Tuning a minibinder against L-xylulose reductase

The starting design is a 71-residue helical minibinder with no reliably predicted position on its target, L-xylulose reductase from Alteromonadales.

Target sequence: MGFDKTLLLGKTILITGAGKGIGKSCVQKCVDAGANIIAVARTKHDLEQLKQYAPSQIEIWPLDINSDAFYERLRGLSKLDGLLNNAGINRVAPMLEQTDENIDDVIAMNIRSVYRISQAALPALINSGAGAVVNMSSQMGFVGSPNRTLYCMSKHAVEGLTKALAVELATQNVRVNTVAPTFVETPMTKPMLENPDFKKFVYDMIPMKKIAQTDDVANACVFLLSELSAMITGTSIKIDGGWTAQ

Starting binder sequence: GEEELQRDLRRLMLYMQSLFEDMETRFDREVERLGENGADNVEERAEELKRGFLEEFDRIFFRERSRILSK

The predicted pose of the binder on its target:
Amino acid sequence: MGFDKTLLLGKTILITGAGKGIGKSCVQKCVDAGANIIAVARTKHDLEQLKQYAPSQIEIWPLDINSDAFYERLRGLSKLDGLLNNAGINRVAPMLEQTDENIDDVIAMNIRSVYRISQAALPALINSGAGAVVNMSSQMGFVGSPNRTLYCMSKHAVEGLTKALAVELATQNVRVNTVAPTFVETPMTKPMLENPDFKKFVYDMIPMKKIAQTDDVANACVFLLSELSAMITGTSIKIDGGWTAQ
Amino acid sequence: GEEELQRDLRRLMLYMQSLFEDMETRFDREVERLGENGADNVEERAEELKRGFLEEFDRIFFRERSRILSK
């Protein structure tokens, strides 16, 4: 059985990167559990389609999370029960070939935005009385990888922020955790995984012999946003089929 | 040895995952840019871009896996 339809009843949860992939699945799962969602993404069309899933429970903000307009609106919230910092980017390059523009973009999107959104939302999260923050991490928040030094740095920073903020906010009953997926099947990646040689390679490398779906990640997010995880703060849920355990 | 081979294959897995994520981000941004600029046939141009990414992805995977296995 899935989560109870009332698990998140009466809660308002803001989700960044909400138009596609994991973010979209999280919106749908939270709505199914009774939540009201503020869905944030740049692509208005994606958000308008998402709103059709539950028009009375989904408010859309087609806004850039690096814009003043977004922060003005966010600071205007008087109460917020959950925050999912899901937006992020990657820029693959060897260290010697990494550009200042890419460095700035990744830091702005993966590090600075997570800090600033958390900071701006914090008064509303405290006012909830049971606020919960989930930061989208990655296995790259725990290990290194060639050509991803910038991304690995950014996800390690998110893990560090999560621990520090969890400790700081514990007495105000705001919990802060990460979800750390590895490979996740999306509509974009599905055709690449249909290459039989690559599919075999991926399955051979993952102990569970399959990759996560967006719903697998979203279920962990719902759990961490809910009262079922009331004693869980400052930690990470890895959704990687056993990859980081080996 | 066997440990080095497995380590190289794990690094390739991480690289291919990284490449997926990079390509997905680039695809989404380009499709958004085409729509904002009123480009004709956005869907057809998006499909062409996606096909190019798939071809590049396959080429990189075959090349790198072959290099590792030939050690």

Every structure and binding outcome here comes from computational prediction, with nothing measured. Mutations are always in the binder, and each mutant is built on and compared with the current lead, initially the starting design.

What do L to R at position 12 and D to H at position 28 do together? Neither original residue has a dependable contact.

Result: Predicted affinity is lower. The binder still has no settled position, so contacts cannot explain why.

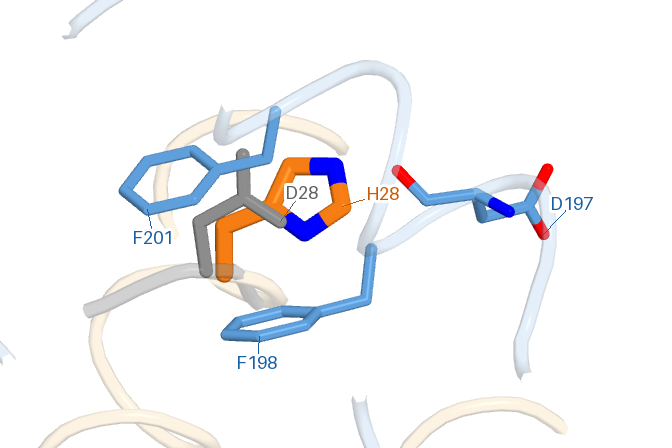
D to H at position 28 near target D197, F198 and F201, with the old binder overlaid on the new pose, the old side chain gray, the new orange and target residues blue. These views use one predicted model apiece and draw its polar contacts as dashes; a bond that most other predictions lack is treated as absent in the text.

How about F to H at position 27, in the still unplaced first helix?

Result: Predicted affinity is about the same. The histidine only grazes target M188.

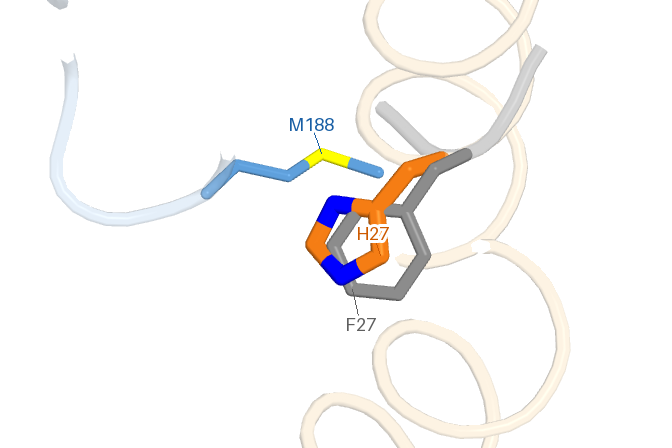
F to H at position 27, beside target M188.

What happens with S to D at position 18, another residue without a defined partner?

Result: Predicted affinity hardly moves. The aspartate lies against target V92 and forms a salt bridge with target R148, apparently too little to matter.

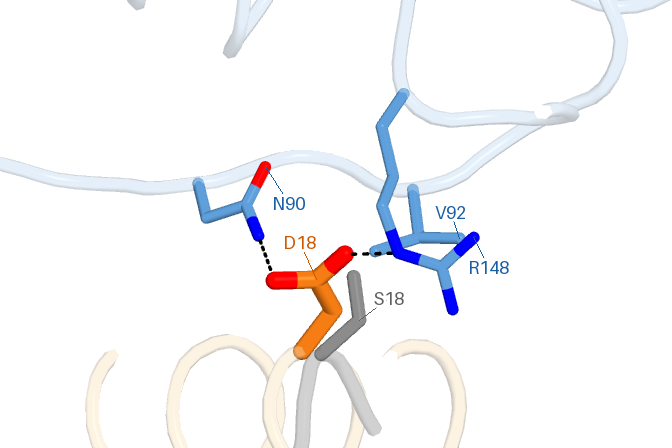
S to D at position 18, with target N90, V92 and R148.

And M to F at position 13, where the methionine's contacts are likewise uncertain?

Result: Predicted affinity increases, making this the current lead. The phenylalanine settles among target F201, V202, M205, I206 and W243. A rigid aromatic ring probably anchors this hydrophobic patch better than flexible methionine.

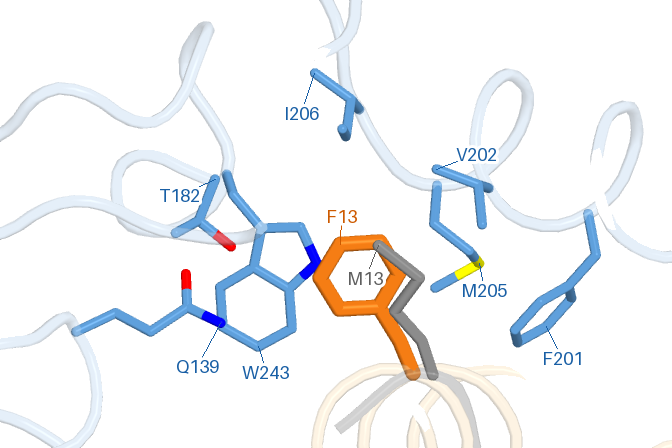
M to F at position 13, with target F201, V202, M205, I206 and W243.

What follows from L to F at position 14 with E to R at position 21? The leucine touches target Q139, M140, S145 and W243, and the glutamate hydrogen-bonds to target N90.

Result: The modelled interface deteriorates. The phenylalanine adds target V143, while the arginine rests on target N90 and bonds to the backbone of target G88. Among other losses, binder S18 gives up its hydrogen bond to N90. The larger side chains may disturb this polar region, though their effects cannot be separated.

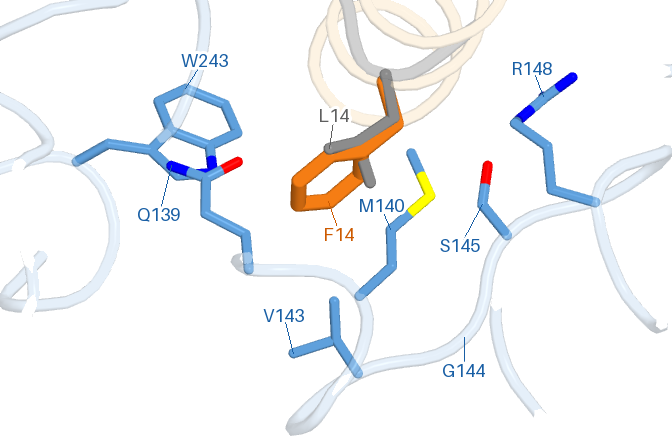
L to F at position 14, with target Q139, M140, V143, S145 and W243.

Does M to Y at position 23 matter? The methionine just brushes target M192.

Result: Predicted affinity stays level. The tyrosine makes fuller contact with M192, to no evident benefit.

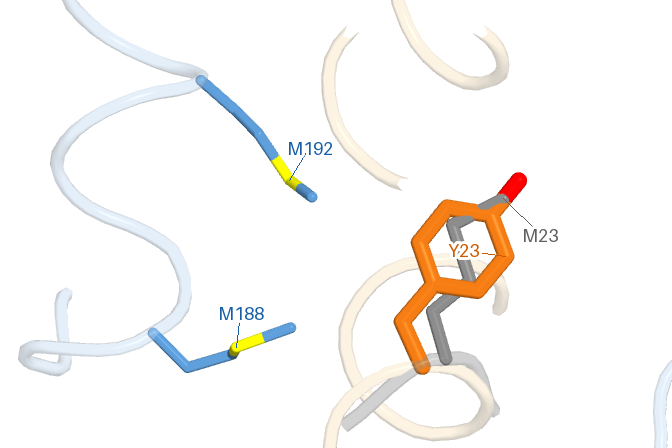
M to Y at position 23, with target M188 and M192.

What about D to Q at position 28, where the aspartate forms a salt bridge with target K20?

Result: There is little change in predicted affinity. Glutamine still leans on K20, suggesting that the charge pairing is dispensable.

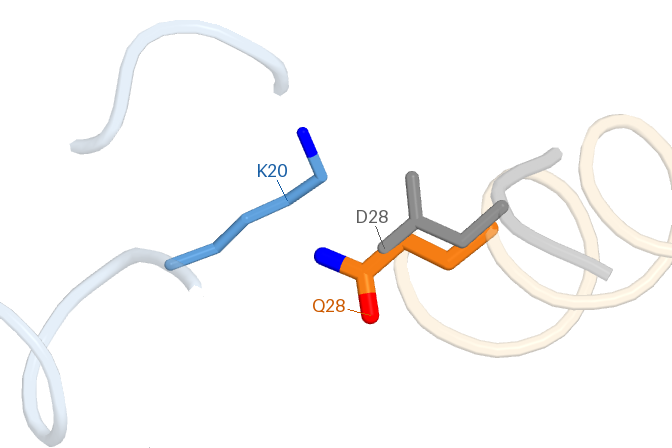
D to Q at position 28, beside target K20.

How do D to T at position 22 and F to Y at position 61 fare? The aspartate touches target N90 and R91 and bonds to the backbone of V92. The phenylalanine, on the second helix, meets target D197, F198 and F201.

Result: Predicted affinity decreases. The tyrosine keeps those neighbours and adds a hydrogen bond to the D197 backbone, but the threonine scarcely reaches N90 and V92, and binder T25 loses its bond to R91. These polar losses are a plausible cause, although the tyrosine may contribute.

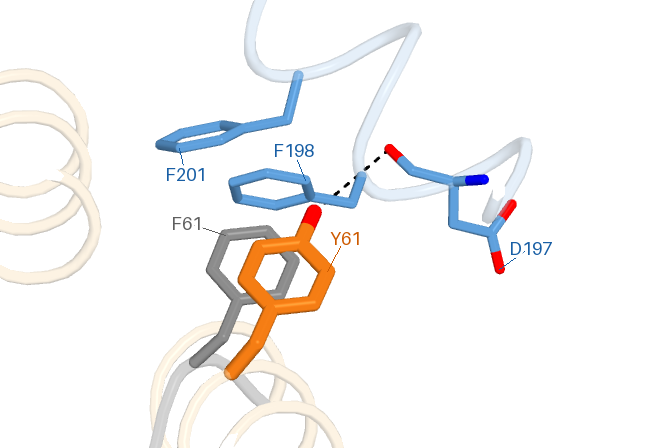
F to Y at position 61, with target D197, F198 and F201.

What if F to M at position 13 accompanies D to F at position 22? Binder F13 occupies the hydrophobic patch, while D22 holds the target stretch from N90 to V92.

Result: Predicted affinity is lower. Methionine still reaches the patch and also target F183, but the new phenylalanine only skims V92. Losing the ring at 13, the backbone bond at 22 or both could be responsible.

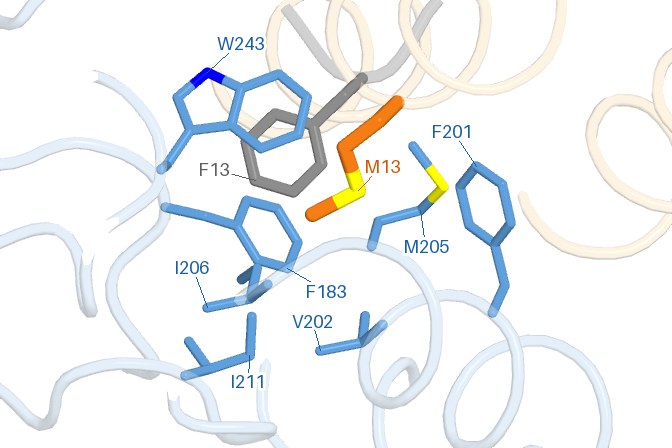
F to M at position 13, with target F183, F201, V202, M205, I206 and W243.

What comes of F to Y at position 13 plus G to Y at position 35? The phenylalanine sits in the patch around target F201 and W243, and the glycine has no lasting contact.

Result: The modelled interface improves, and both mutations enter the current lead. Binder Y13 keeps the patch, touches target F183 and hydrogen-bonds to target T182. Binder Y35 lies against target H45 and bonds to it, while binder E21 gains a bond to target Y151. Either tyrosine could account for the gain.

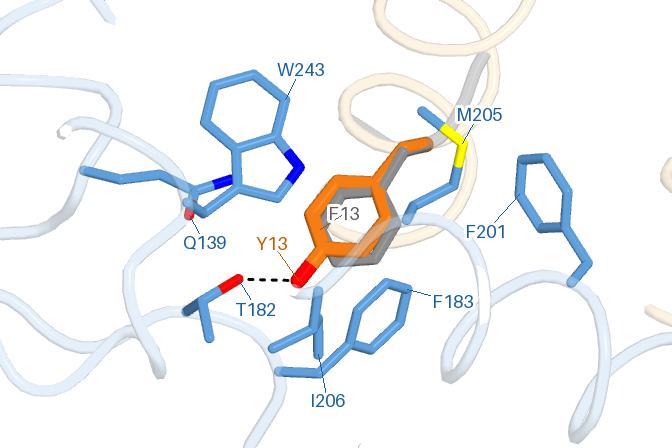
F to Y at position 13, with target T182, F183, F201 and W243.

What does F to I at position 61 do? The ring rests against target D197, F198 and F201.

Result: Predicted affinity decreases sharply, and the binder can no longer be placed reliably. Isoleucine is hydrophobic too, so the ring's size and flat shape probably matter.

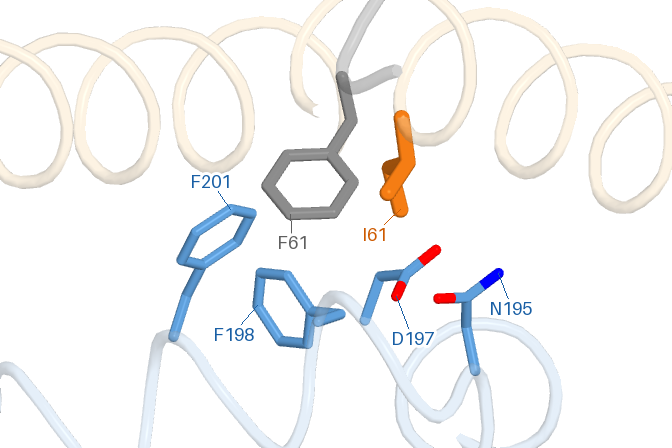
F to I at position 61, with target N195, D197, F198 and F201.

And F to K at position 61, replacing the same ring beside target D197, F198 and F201?

Result: Predicted affinity is far lower, again without a dependable pose. Lysine could in principle pair with D197, but seems a poor substitute for a ring against the target's phenylalanines.

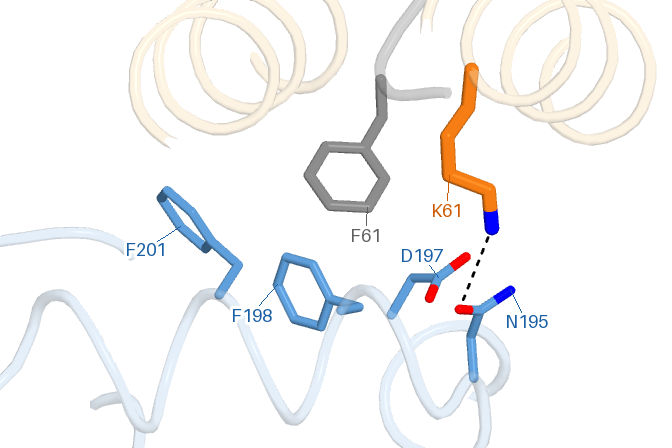
F to K at position 61, with target N195, D197, F198 and F201.

How do R to E at position 11 and D to L at position 58 play out? The arginine touches target P146 and bonds through its backbone to target R148. The aspartate hydrogen-bonds to target N195.

Result: Predicted affinity is higher, and the current lead takes both mutations. The glutamate stays on P146, the leucine rests against N195, and binder F62 picks up target D197. Removing a positive charge near R148 might help, as might a nonpolar, helix-favoring residue at 58.

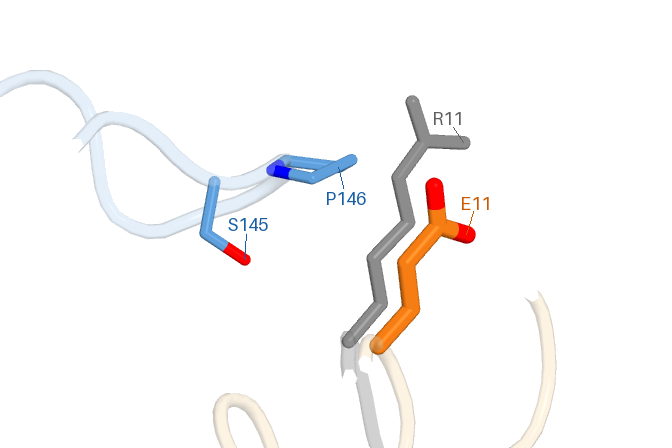
R to E at position 11, with target S145 and P146.

What is the effect of F to A at position 20? The phenylalanine contacts target F183, T189, M192 and L193.

Result: Predicted affinity increases, and this mutant becomes the current lead. Alanine retains only F183 and M192, but binder Y13 gains a hydrogen bond to the F183 backbone, and binder D22 and F62 reach target R91 and N195, respectively. Less bulk may let the whole binder seat better.

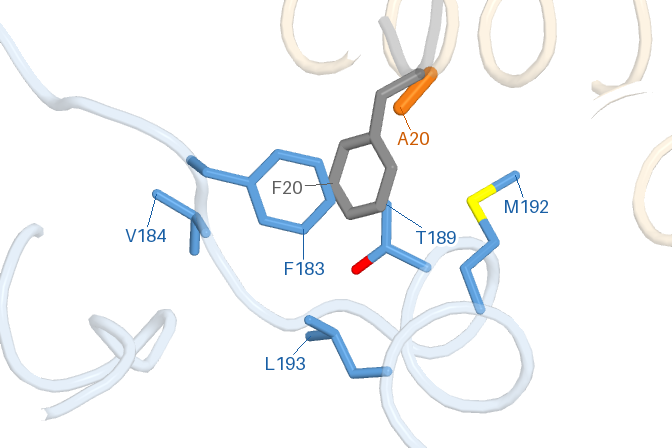
F to A at position 20, with target F183, T189, M192 and L193.

What happens with Y to F at position 13? The tyrosine sits in the hydrophobic patch and bonds to target T182 and the F183 backbone.

Result: Predicted affinity is essentially unchanged, so the current lead keeps tyrosine. Phenylalanine loses the hydrogen bonds but preserves the packing. The ring appears to be what counts, which hints that binder Y35 supplied the earlier paired gain.

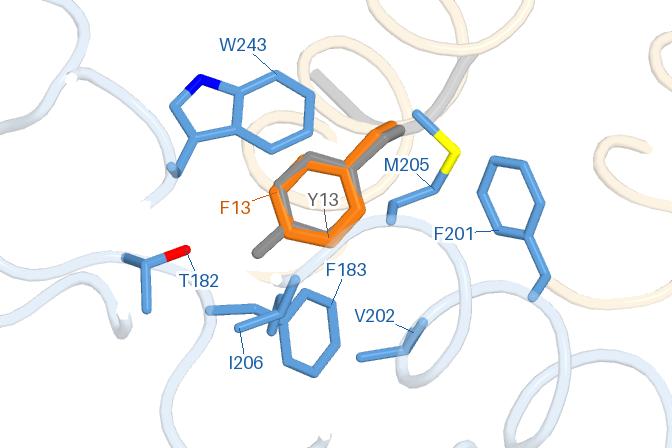
Y to F at position 13, with target T182, F183, F201 and W243.

What about E to K at position 11 with R to Y at position 29? The glutamate now touches target P146, hydrogen-bonds to S145 and forms a salt bridge with R148. The binder's arginine has no consistent partner.

Result: Predicted affinity holds about steady, and neither mutation is kept. Lysine makes only glancing contact with S145 and R148, and the tyrosine finds no stable contact. Charge at 11 seems unimportant, pointing tentatively to binder L58 as the useful half of that earlier pair.

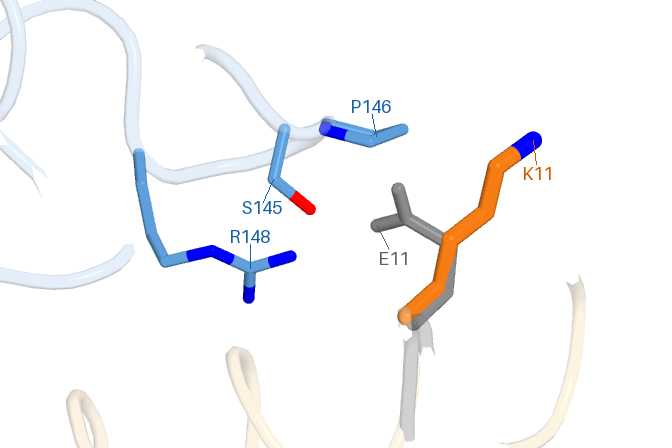
E to K at position 11, with target S145, P146 and R148.

The best design overall is the lead that gained alanine at position 20. It differs from the start by carrying E11, Y13, A20, Y35 and L58, and has a confidently modelled interface with far higher predicted affinity.

Final binder sequence: GEEELQRDLRELYLYMQSLAEDMETRFDREVERLYENGADNVEERAEELKRGFLEEFLRIFFRERSRILSK

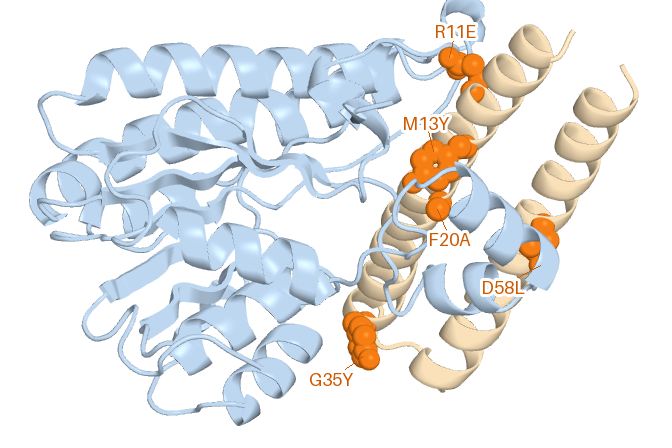
The final complex, with the target pale blue, the binder pale orange and side chains that differ from the start as orange spheres.

For this target, the predictions favor an aromatic anchor on each binder helix: F or Y at position 13, against target F201, V202, M205, I206 and W243, and F at position 61, against target D197, F198 and F201. They also favor a small side chain at position 20, facing target F183 and M192. With less certainty, since the mutations came in pairs, they support tyrosine at 35 against target H45, leucine at 58 against target N195, and keeping binder L14 near target M140 and the acidic E21 and D22 near target N90.

The changes to avoid are swapping the ring at 61 for isoleucine or lysine, placing methionine at 13, and crowding position 20 with a ring. The salt bridges at binder positions 11 and 28 look optional, so in these models the fit of a side chain appears to count for more than an extra charge pair.